User: How does a small helical binder hold on to a surface where exposed hydrophobic side chains lie among serines and arginines? The target is a four-helix bundle protein from Candidatus Levybacteria, possibly one domain of it.

Target sequence: MNNKPTVLRDRLIEFTLDVLGFIKSLPKSVENDVFSKQIIRSASSIGANYSEAMFGHSRIEFIHSINISRKEASETIYWLEVIKKANPKFDKDADLLLEEATSLLKIFVSSVKTAKSGLSK

Starting minibinder, 75 residues: MSKKELREKLEEEERNLKEEIGIRKGFIKSFKEWLKKSSSKGKKKEIRDDIKFYKKQLKEDKKELKETREKLKKL

Predicted starting complex, target first:
């Protein structure tokens, strides 16, 4: 019996590793170095906070951690768009990651939206 | 603790339970959609196992919500 959910956690780890591979392929520049540091933090934080939510000890911590994962997913999309515009030769690679990041954001947005609907009742 | 303070604590607990229930329902919905799109037999099994986990947590949350509401009703 699986005592904890693993499939989204593993997908989030894969996403982080895909982002790392992408930023390693970028031309070296001061701006790309800055962008890379920002997106590493935000992308890895999506999974870290999701994992914390699954193993959190209180309801408040669960809710908080899921909201952080949503915010970090949104920030990761922002940095991907910045990197895409700054590196137009890498459009296809950036678009693949944007598609996955958008799908991941939708999972977290759906969960928060459903929660707010329940609170308004 | 006063009756007013107990009521406020139970009302906060109810709000938090409703929010957690909503989050878990949202994950179940998203995972069911993911299951339909997945072609891998092994991946489908992993997704189904995680849906089962979320459904178990949801059932426990709903039980707690019922208990909290019964306590509020008696105040």

Model: It has to cover the nonpolar patches while leaving polar groups with partners or water. All structures and binding effects here are computed, not measured. The binder's first helix lies along the target's helices, while its second reaches the target's N-terminal loop. Each mutant is compared with the working design, the best so far.

User: What do Glu19Val and Ser30Ile, both in the binder's first helix, do?

Model: They are predicted to be severely damaging. Val19 keeps glutamate's contacts with target Ile63, Ala115 and Leu119, and Ile30 still meets target Ile107. Binder Trp34 gains Ile107, while binder Phe31 and Glu46 lose target Val7. These shifts hardly explain the size of the effect, though β-branched residues may suit the helix poorly.

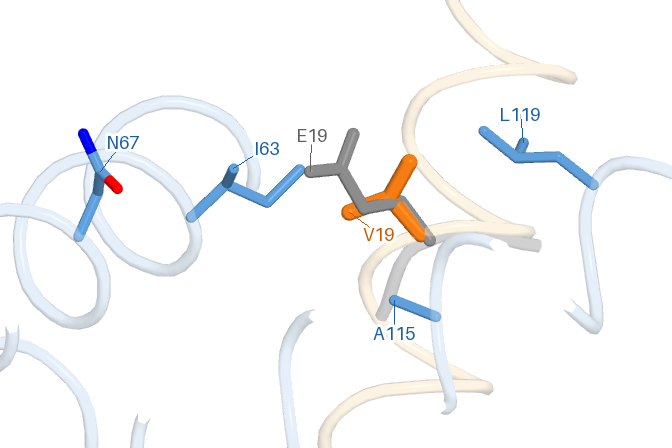
Glu19Val near target Ile63, Ala115 and Leu119, with the old side chain gray, the new one orange and target residues blue. Only one of the repeated predictions is pictured each time, with dashes for its possible hydrogen bonds; the text goes by what most predictions agree on, which may be fewer bonds.

User: And Phe27Trp with Ile47Ser?

Model: Predicted binding is greatly reduced, and the binder has no reliable placement. Phe27 sits among target Tyr50, Ile66, Ile107, Phe108 and Ser111, where an indole may be too large. Serine also removes the second helix's Ile47 side chain, which covers target Val7. Either could be responsible.

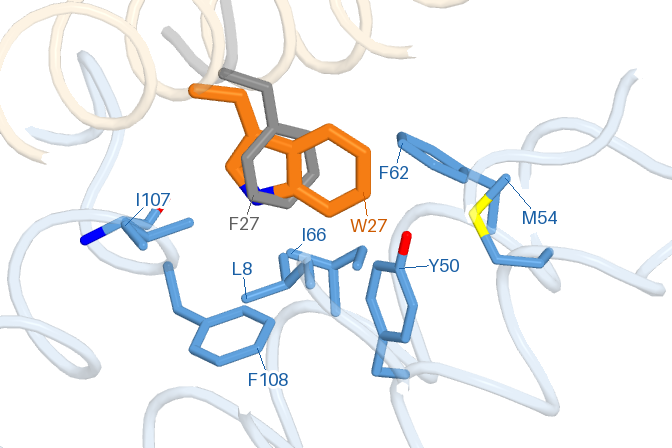
Phe27Trp with target Tyr50, Ile66, Ile107 and Phe108.

User: What about Gly22Ser with Phe31His?

Model: The pair is predicted to be tolerated, with no clear gain, so it is not kept. Gly22 skims target Ser111, Thr114 and Ala115, and serine grazes only Ser111. His31 retains target Leu8 but gives up Val7. A few contacts shift elsewhere, yet both positions appear to accept these polar replacements.

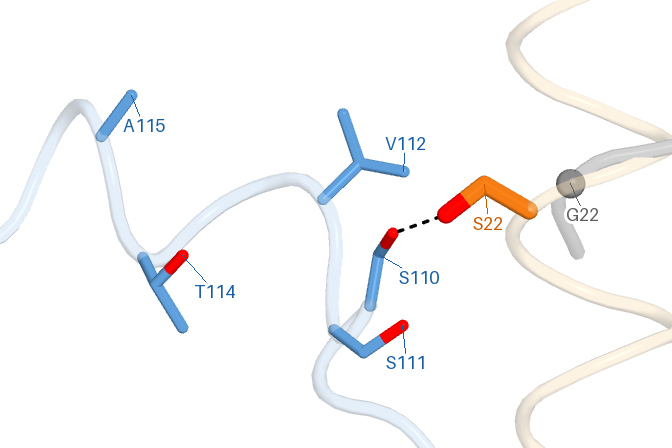
Gly22Ser beside target Ser111, Thr114 and Ala115.

User: How does Gly26Gln with Glu46Trp fare?

Model: The calculation strongly disfavors it and finds no convincing complex. Gly26 lies close to target Ser110, Ser111 and Thr114, possibly leaving no room for glutamine. Tryptophan also adds bulk where Glu46 meets target Val7.

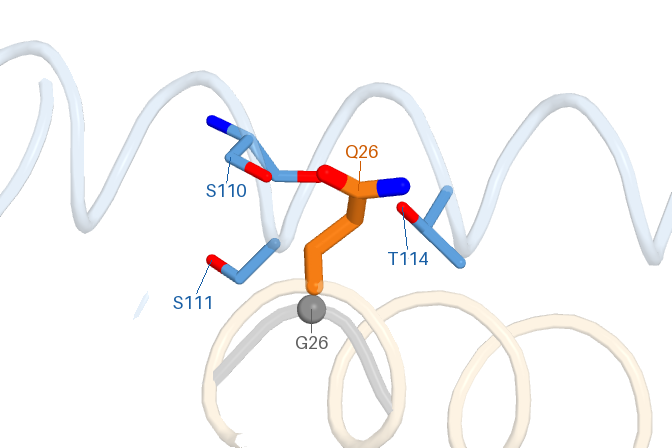
Gly26Gln laid onto the earlier pose, near target Ser110, Ser111 and Thr114.

User: Trp34Phe with Asp50Leu?

Model: This is predicted to impair binding badly, leaving the docking uncertain. Trp34 covers target Val7, Leu8 and Arg11, and phenylalanine offers less surface. Binder Asp50 hydrogen-bonds to the backbone of target Thr6 and Val7, which a leucine side chain cannot do.

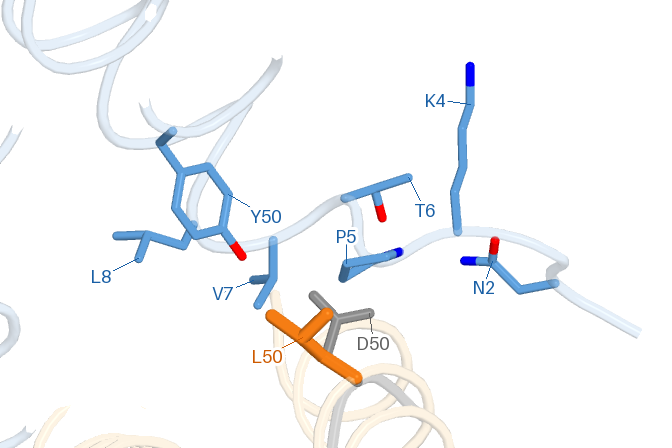
Asp50Leu laid onto the earlier pose, by target Pro5, Thr6 and Val7.

User: What happens with Arg15Lys and Glu19Asp?

Model: Predicted binding is essentially unchanged, and the working design stays. Lys15 loses arginine's contact with target Leu119, and the shorter Asp19 keeps Ile63 but misses Ala115 and Leu119. Both charges are preserved, and the lost contacts seem to matter little.

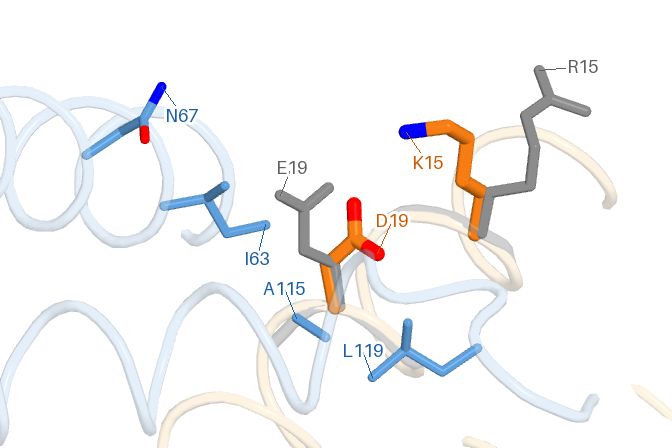
Glu19Asp and Arg15Lys with target Ile63, Ala115 and Leu119.

User: And Arg24His with Phe27Ser?

Model: That mutant is predicted to be highly damaging, with no dependable binding mode. Serine would leave Phe27's largely hydrophobic pocket empty, a plausible cause, though replacing Arg24 against target Phe62 may contribute.

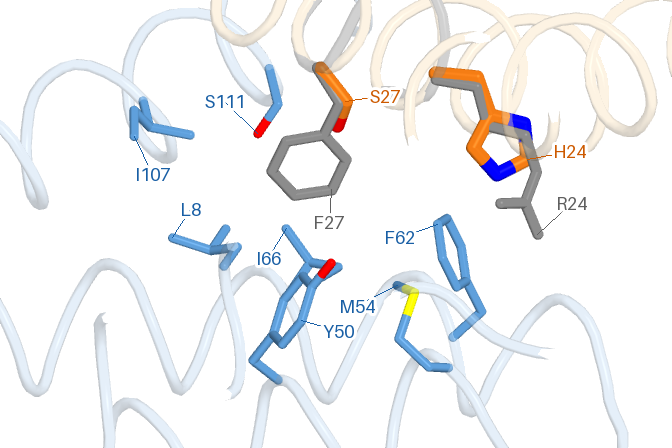
Phe27Ser and Arg24His laid onto the earlier pose, with target Tyr50, Phe62, Ile66 and Ile107.

User: What do Gly26Thr and Phe27Met give?

Model: Predicted binding is reduced. Thr26 gains target Ile107 and Val109, with hydrogen bonds to the backbone of Val109 and Ser111. Met27, however, keeps only Tyr50 of the ring's partners. The new polar contacts may not repay a poorly filled pocket.

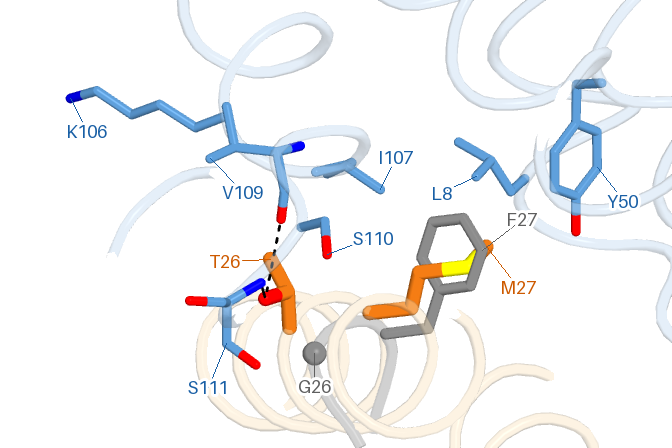
Phe27Met and Gly26Thr with target Tyr50, Ile107, Val109 and Ser111.

User: How about Glu19Asn with Ile23Phe?

Model: They are strongly disfavored by the calculation. Asn19 loses target Ala115 and the negative charge. Phe23 keeps isoleucine's partners, target Phe62, Ile63, Ile66 and Ser111, and adds Val112, Ala115 and a backbone hydrogen bond to Ser111. The contacts don't explain the result, and more of them need not mean a better fit.

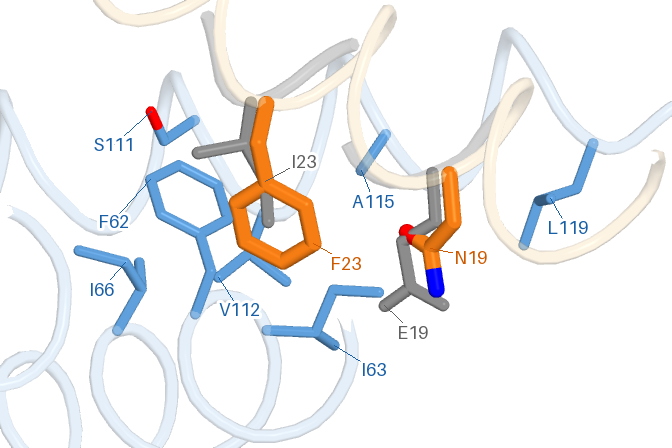
Ile23Phe and Glu19Asn with target Phe62, Ile63, Ile66 and Ala115.

User: Gly22Thr with Ile47Tyr?

Model: Predicted binding falls sharply, and no trustworthy pose emerges. Serine was accommodated at binder position 22, but branched threonine may crowd the target helix around Ala115. Alternatively, tyrosine may be too bulky where Ile47 meets target Val7.

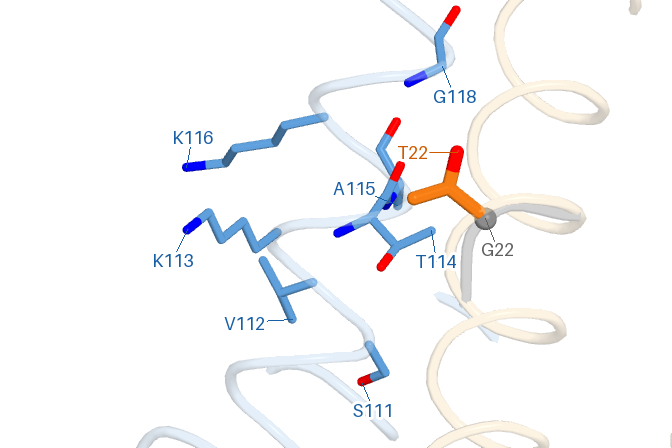
Gly22Thr laid onto the earlier pose, near target Ser111, Thr114 and Ala115.

User: What about Ile23Lys with Tyr54Arg?

Model: These are predicted to be very damaging, and the binder's position becomes uncertain. Lysine would put a charge among target Phe62, Ile63 and Ile66. Arginine removes the binder ring that touches target Pro5 and Met54 and hydrogen-bonds to target Tyr50.

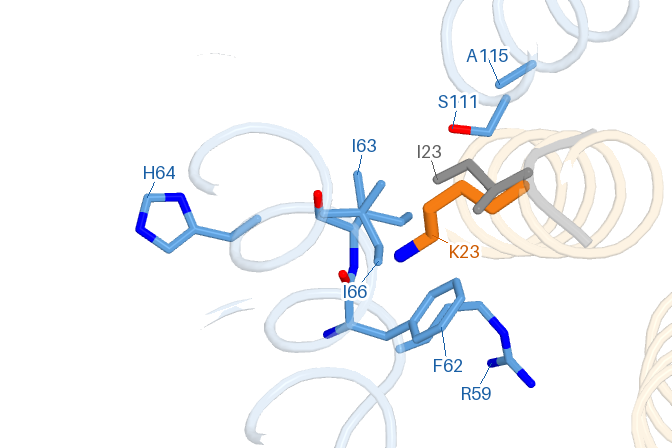
Ile23Lys laid onto the earlier pose, among target Phe62, Ile63 and Ile66.

User: And Gly26Ser with Ile47Gln?

Model: The pair is predicted to impair binding greatly, without a well-defined complex. Even serine may crowd the approach to target Ser110 and Ser111, although the larger threonine still allowed docking. Glutamine also puts a polar group against target Val7, so the cause stays open.

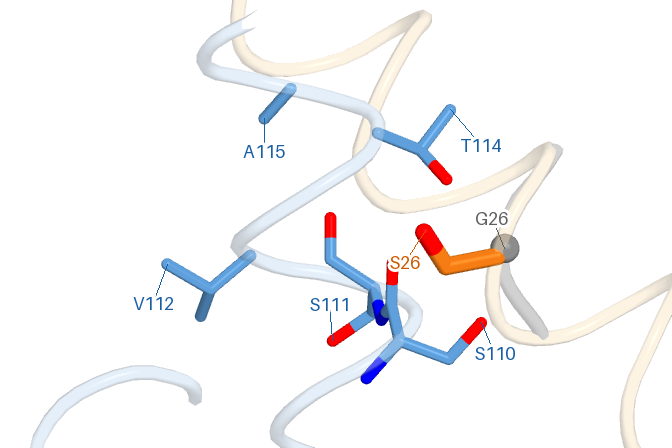
Gly26Ser laid onto the earlier pose, beside target Ser110, Ser111 and Thr114.

User: How does Glu20Met with Ile23Phe do?

Model: The calculation disfavors it. Met20 still touches target Arg59 and Phe62 but cannot form glutamate's salt bridge with Arg59. Phe23 again extends to target Val112 and Ala115, while binder Arg24 loses Phe62. Lost charge pairing and crowding are both plausible.

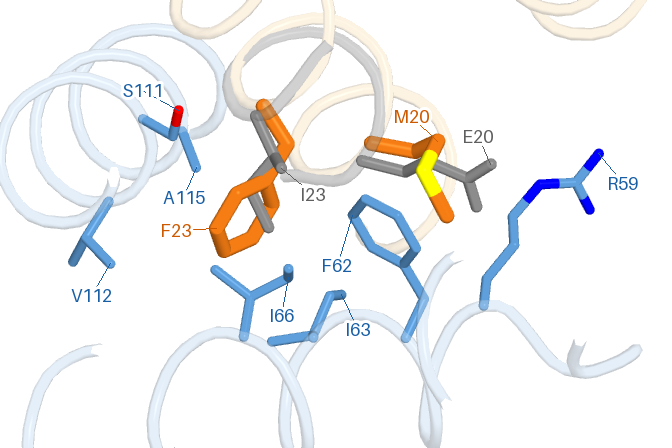
Ile23Phe and Glu20Met with target Arg59, Phe62, Ile63 and Ile66.

User: And Leu17Gln with Ile23Phe?

Model: Predicted binding is reduced. Gln17 stays against target Arg59, as leucine did, and Phe23 makes the same wider contacts, while binder Glu19 loses target Ala115. Phe23 recurs in disfavored mutants, suggesting an awkward fit, though it never appears alone.

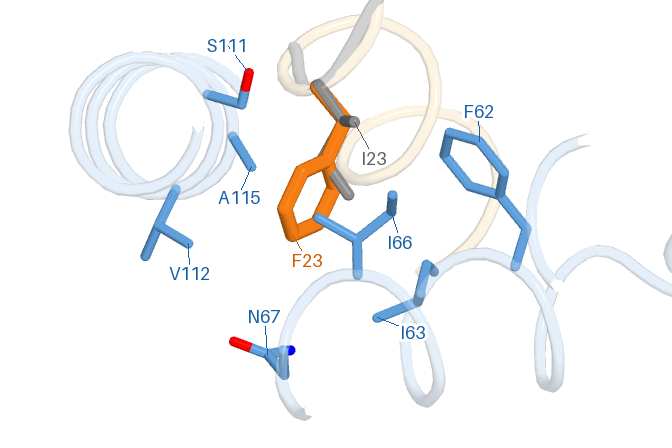
Ile23Phe with target Phe62, Ile66, Val112 and Ala115.

User: What of Ile23Leu with Gly26Thr?

Model: This is predicted to be severely damaging. Leu23 keeps the hydrophobic partners but trades target Ser111 for Ser110. Thr26 again hydrogen-bonds to the target backbone, and binder Phe27 loses Ser111. The helices may be settling together differently and less snugly.

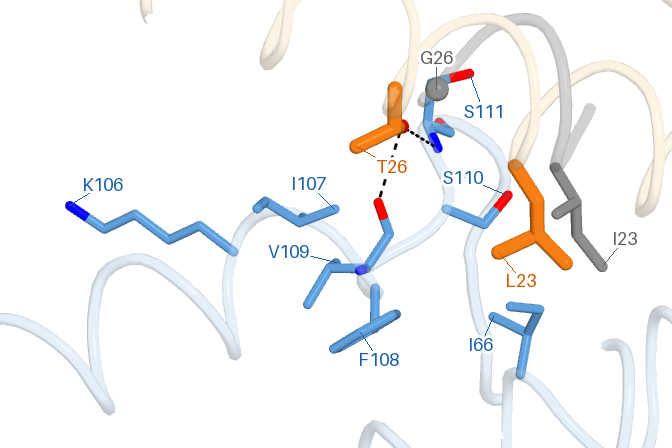
Ile23Leu and Gly26Thr with target Ile66, Val109, Ser110 and Ser111.

User: What do Lys18Ile and Arg24Trp do?

Model: They are predicted to improve binding, and both enter the working design. Ile18 adds target Gly118 to lysine's contact with Leu119. Trp24 keeps target Phe62 and reaches Met54, which binder Phe27 now touches too. Both exchange a charge for nonpolar surface, probably covering the patch more fully, but their shares can't be separated.

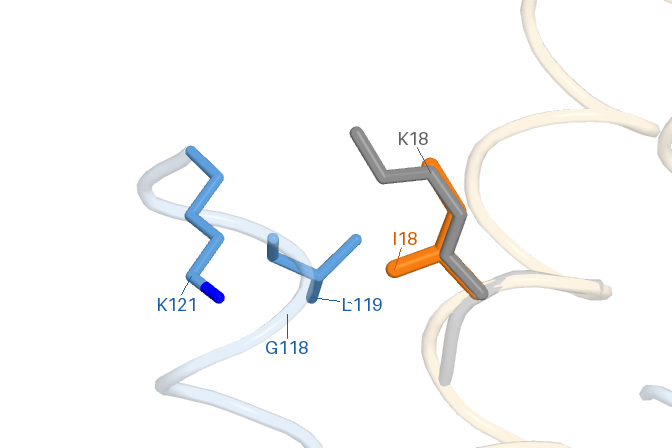
Lys18Ile beside target Gly118 and Leu119.

User: On that background, what about Asn16Leu with Phe31His?

Model: The pair is predicted to be advantageous and is carried forward. Leu16 retains asparagine's contact with target Arg59 and adds Ile63, a natural partner for an aliphatic side chain. His31 again keeps only target Leu8. Its earlier appearance in a neutral mutant points toward leucine as the source of the gain, without isolating it.

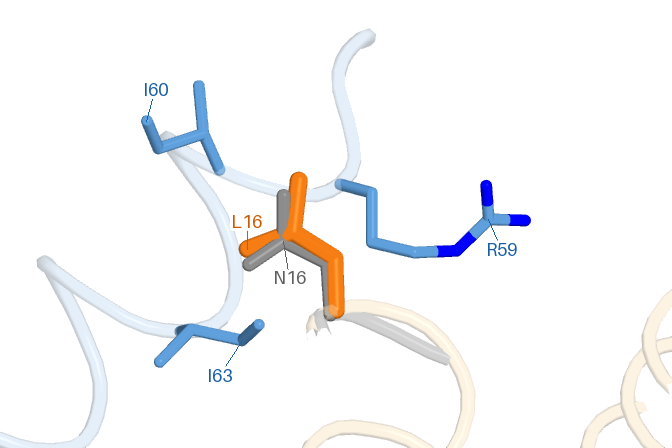
Asn16Leu with target Arg59, Ile60 and Ile63.

User: And Leu17Asp with Glu20Ala?

Model: Predicted binding is greatly reduced. Neither new residue keeps steady contact with the target, so the salt bridge and packing at target Arg59 disappear from these positions. Distant contacts with target Pro5, Val7 and Met54 also go, suggesting that the whole binder shifts.

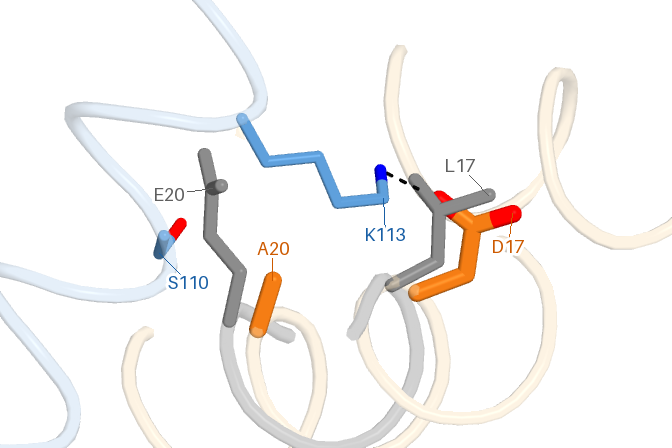
Glu20Ala and Leu17Asp, with the old binder laid onto the new pose and target Ser110 and Lys113 drawn.

User: How about Trp34Thr with Phe53Ser?

Model: They are disfavored by the calculation. Thr34 only brushes target Arg11, giving up Val7 and Leu8. Ser53 just skims target Asn3 and Pro5, where the ring lay against Asn3, Lys4 and Pro5. Binder Phe27 gains target Leu8, which apparently doesn't make up for the lost aromatic cover.

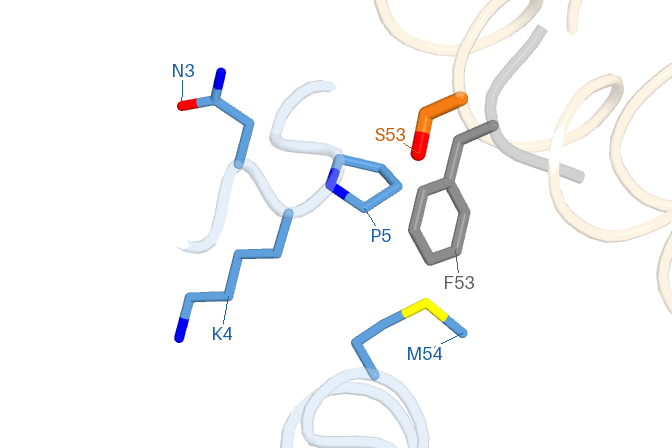
Phe53Ser by target Asn3, Lys4 and Pro5.

User: Which design comes out best overall?

Model: The one carrying Asn16Leu, Lys18Ile, Arg24Trp and Phe31His. Its predicted binding is improved over the start, and its interface is modelled with confidence.

Final sequence: MSKKELREKLEEEERLLIEEIGIWKGFIKSHKEWLKKSSSKGKKKEIRDDIKFYKKQLKEDKKELKETREKLKKL

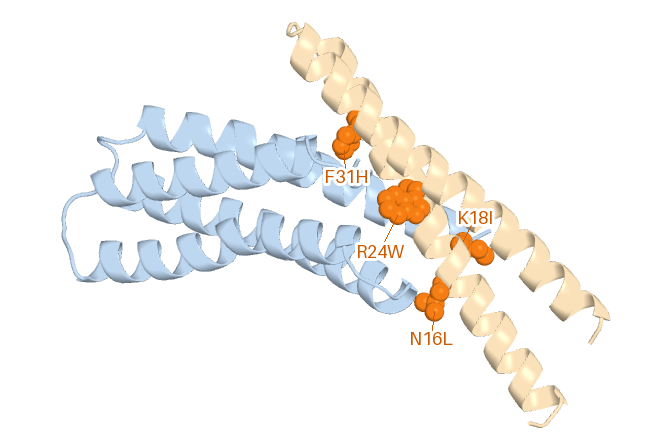
The final complex, with the target pale blue, the binder pale orange and side chains that differ from the start as orange spheres.

User: So what does this target want from a binder?

Model: Since the mutations come in pairs, single-position preferences are inferences. The predictions favor a closely fitted hydrophobic center, with binder Ile23 against target Phe62, Ile63 and Ile66, Phe27 among target Tyr50, Ile107 and Phe108, and glycine at binder position 26, where the helices approach. Around it they favor nonpolar additions: binder Leu16 by target Ile63, Ile18 by Leu119, and Trp24 across Met54 and Phe62.

They also favor keeping binder Glu20 paired with target Arg59, alongside binder Asp61 and Glu64, and binder Asp50 hydrogen-bonded to the target backbone. Binder Trp34, Ile47, Phe53 and Tyr54 supply the bulky cover for the target's N-terminal region. Positions 15 and 31 appear more forgiving. The calculations argue against resizing or charging the central side chains, removing those acidic partners, or exchanging the aromatic cover for small polar residues.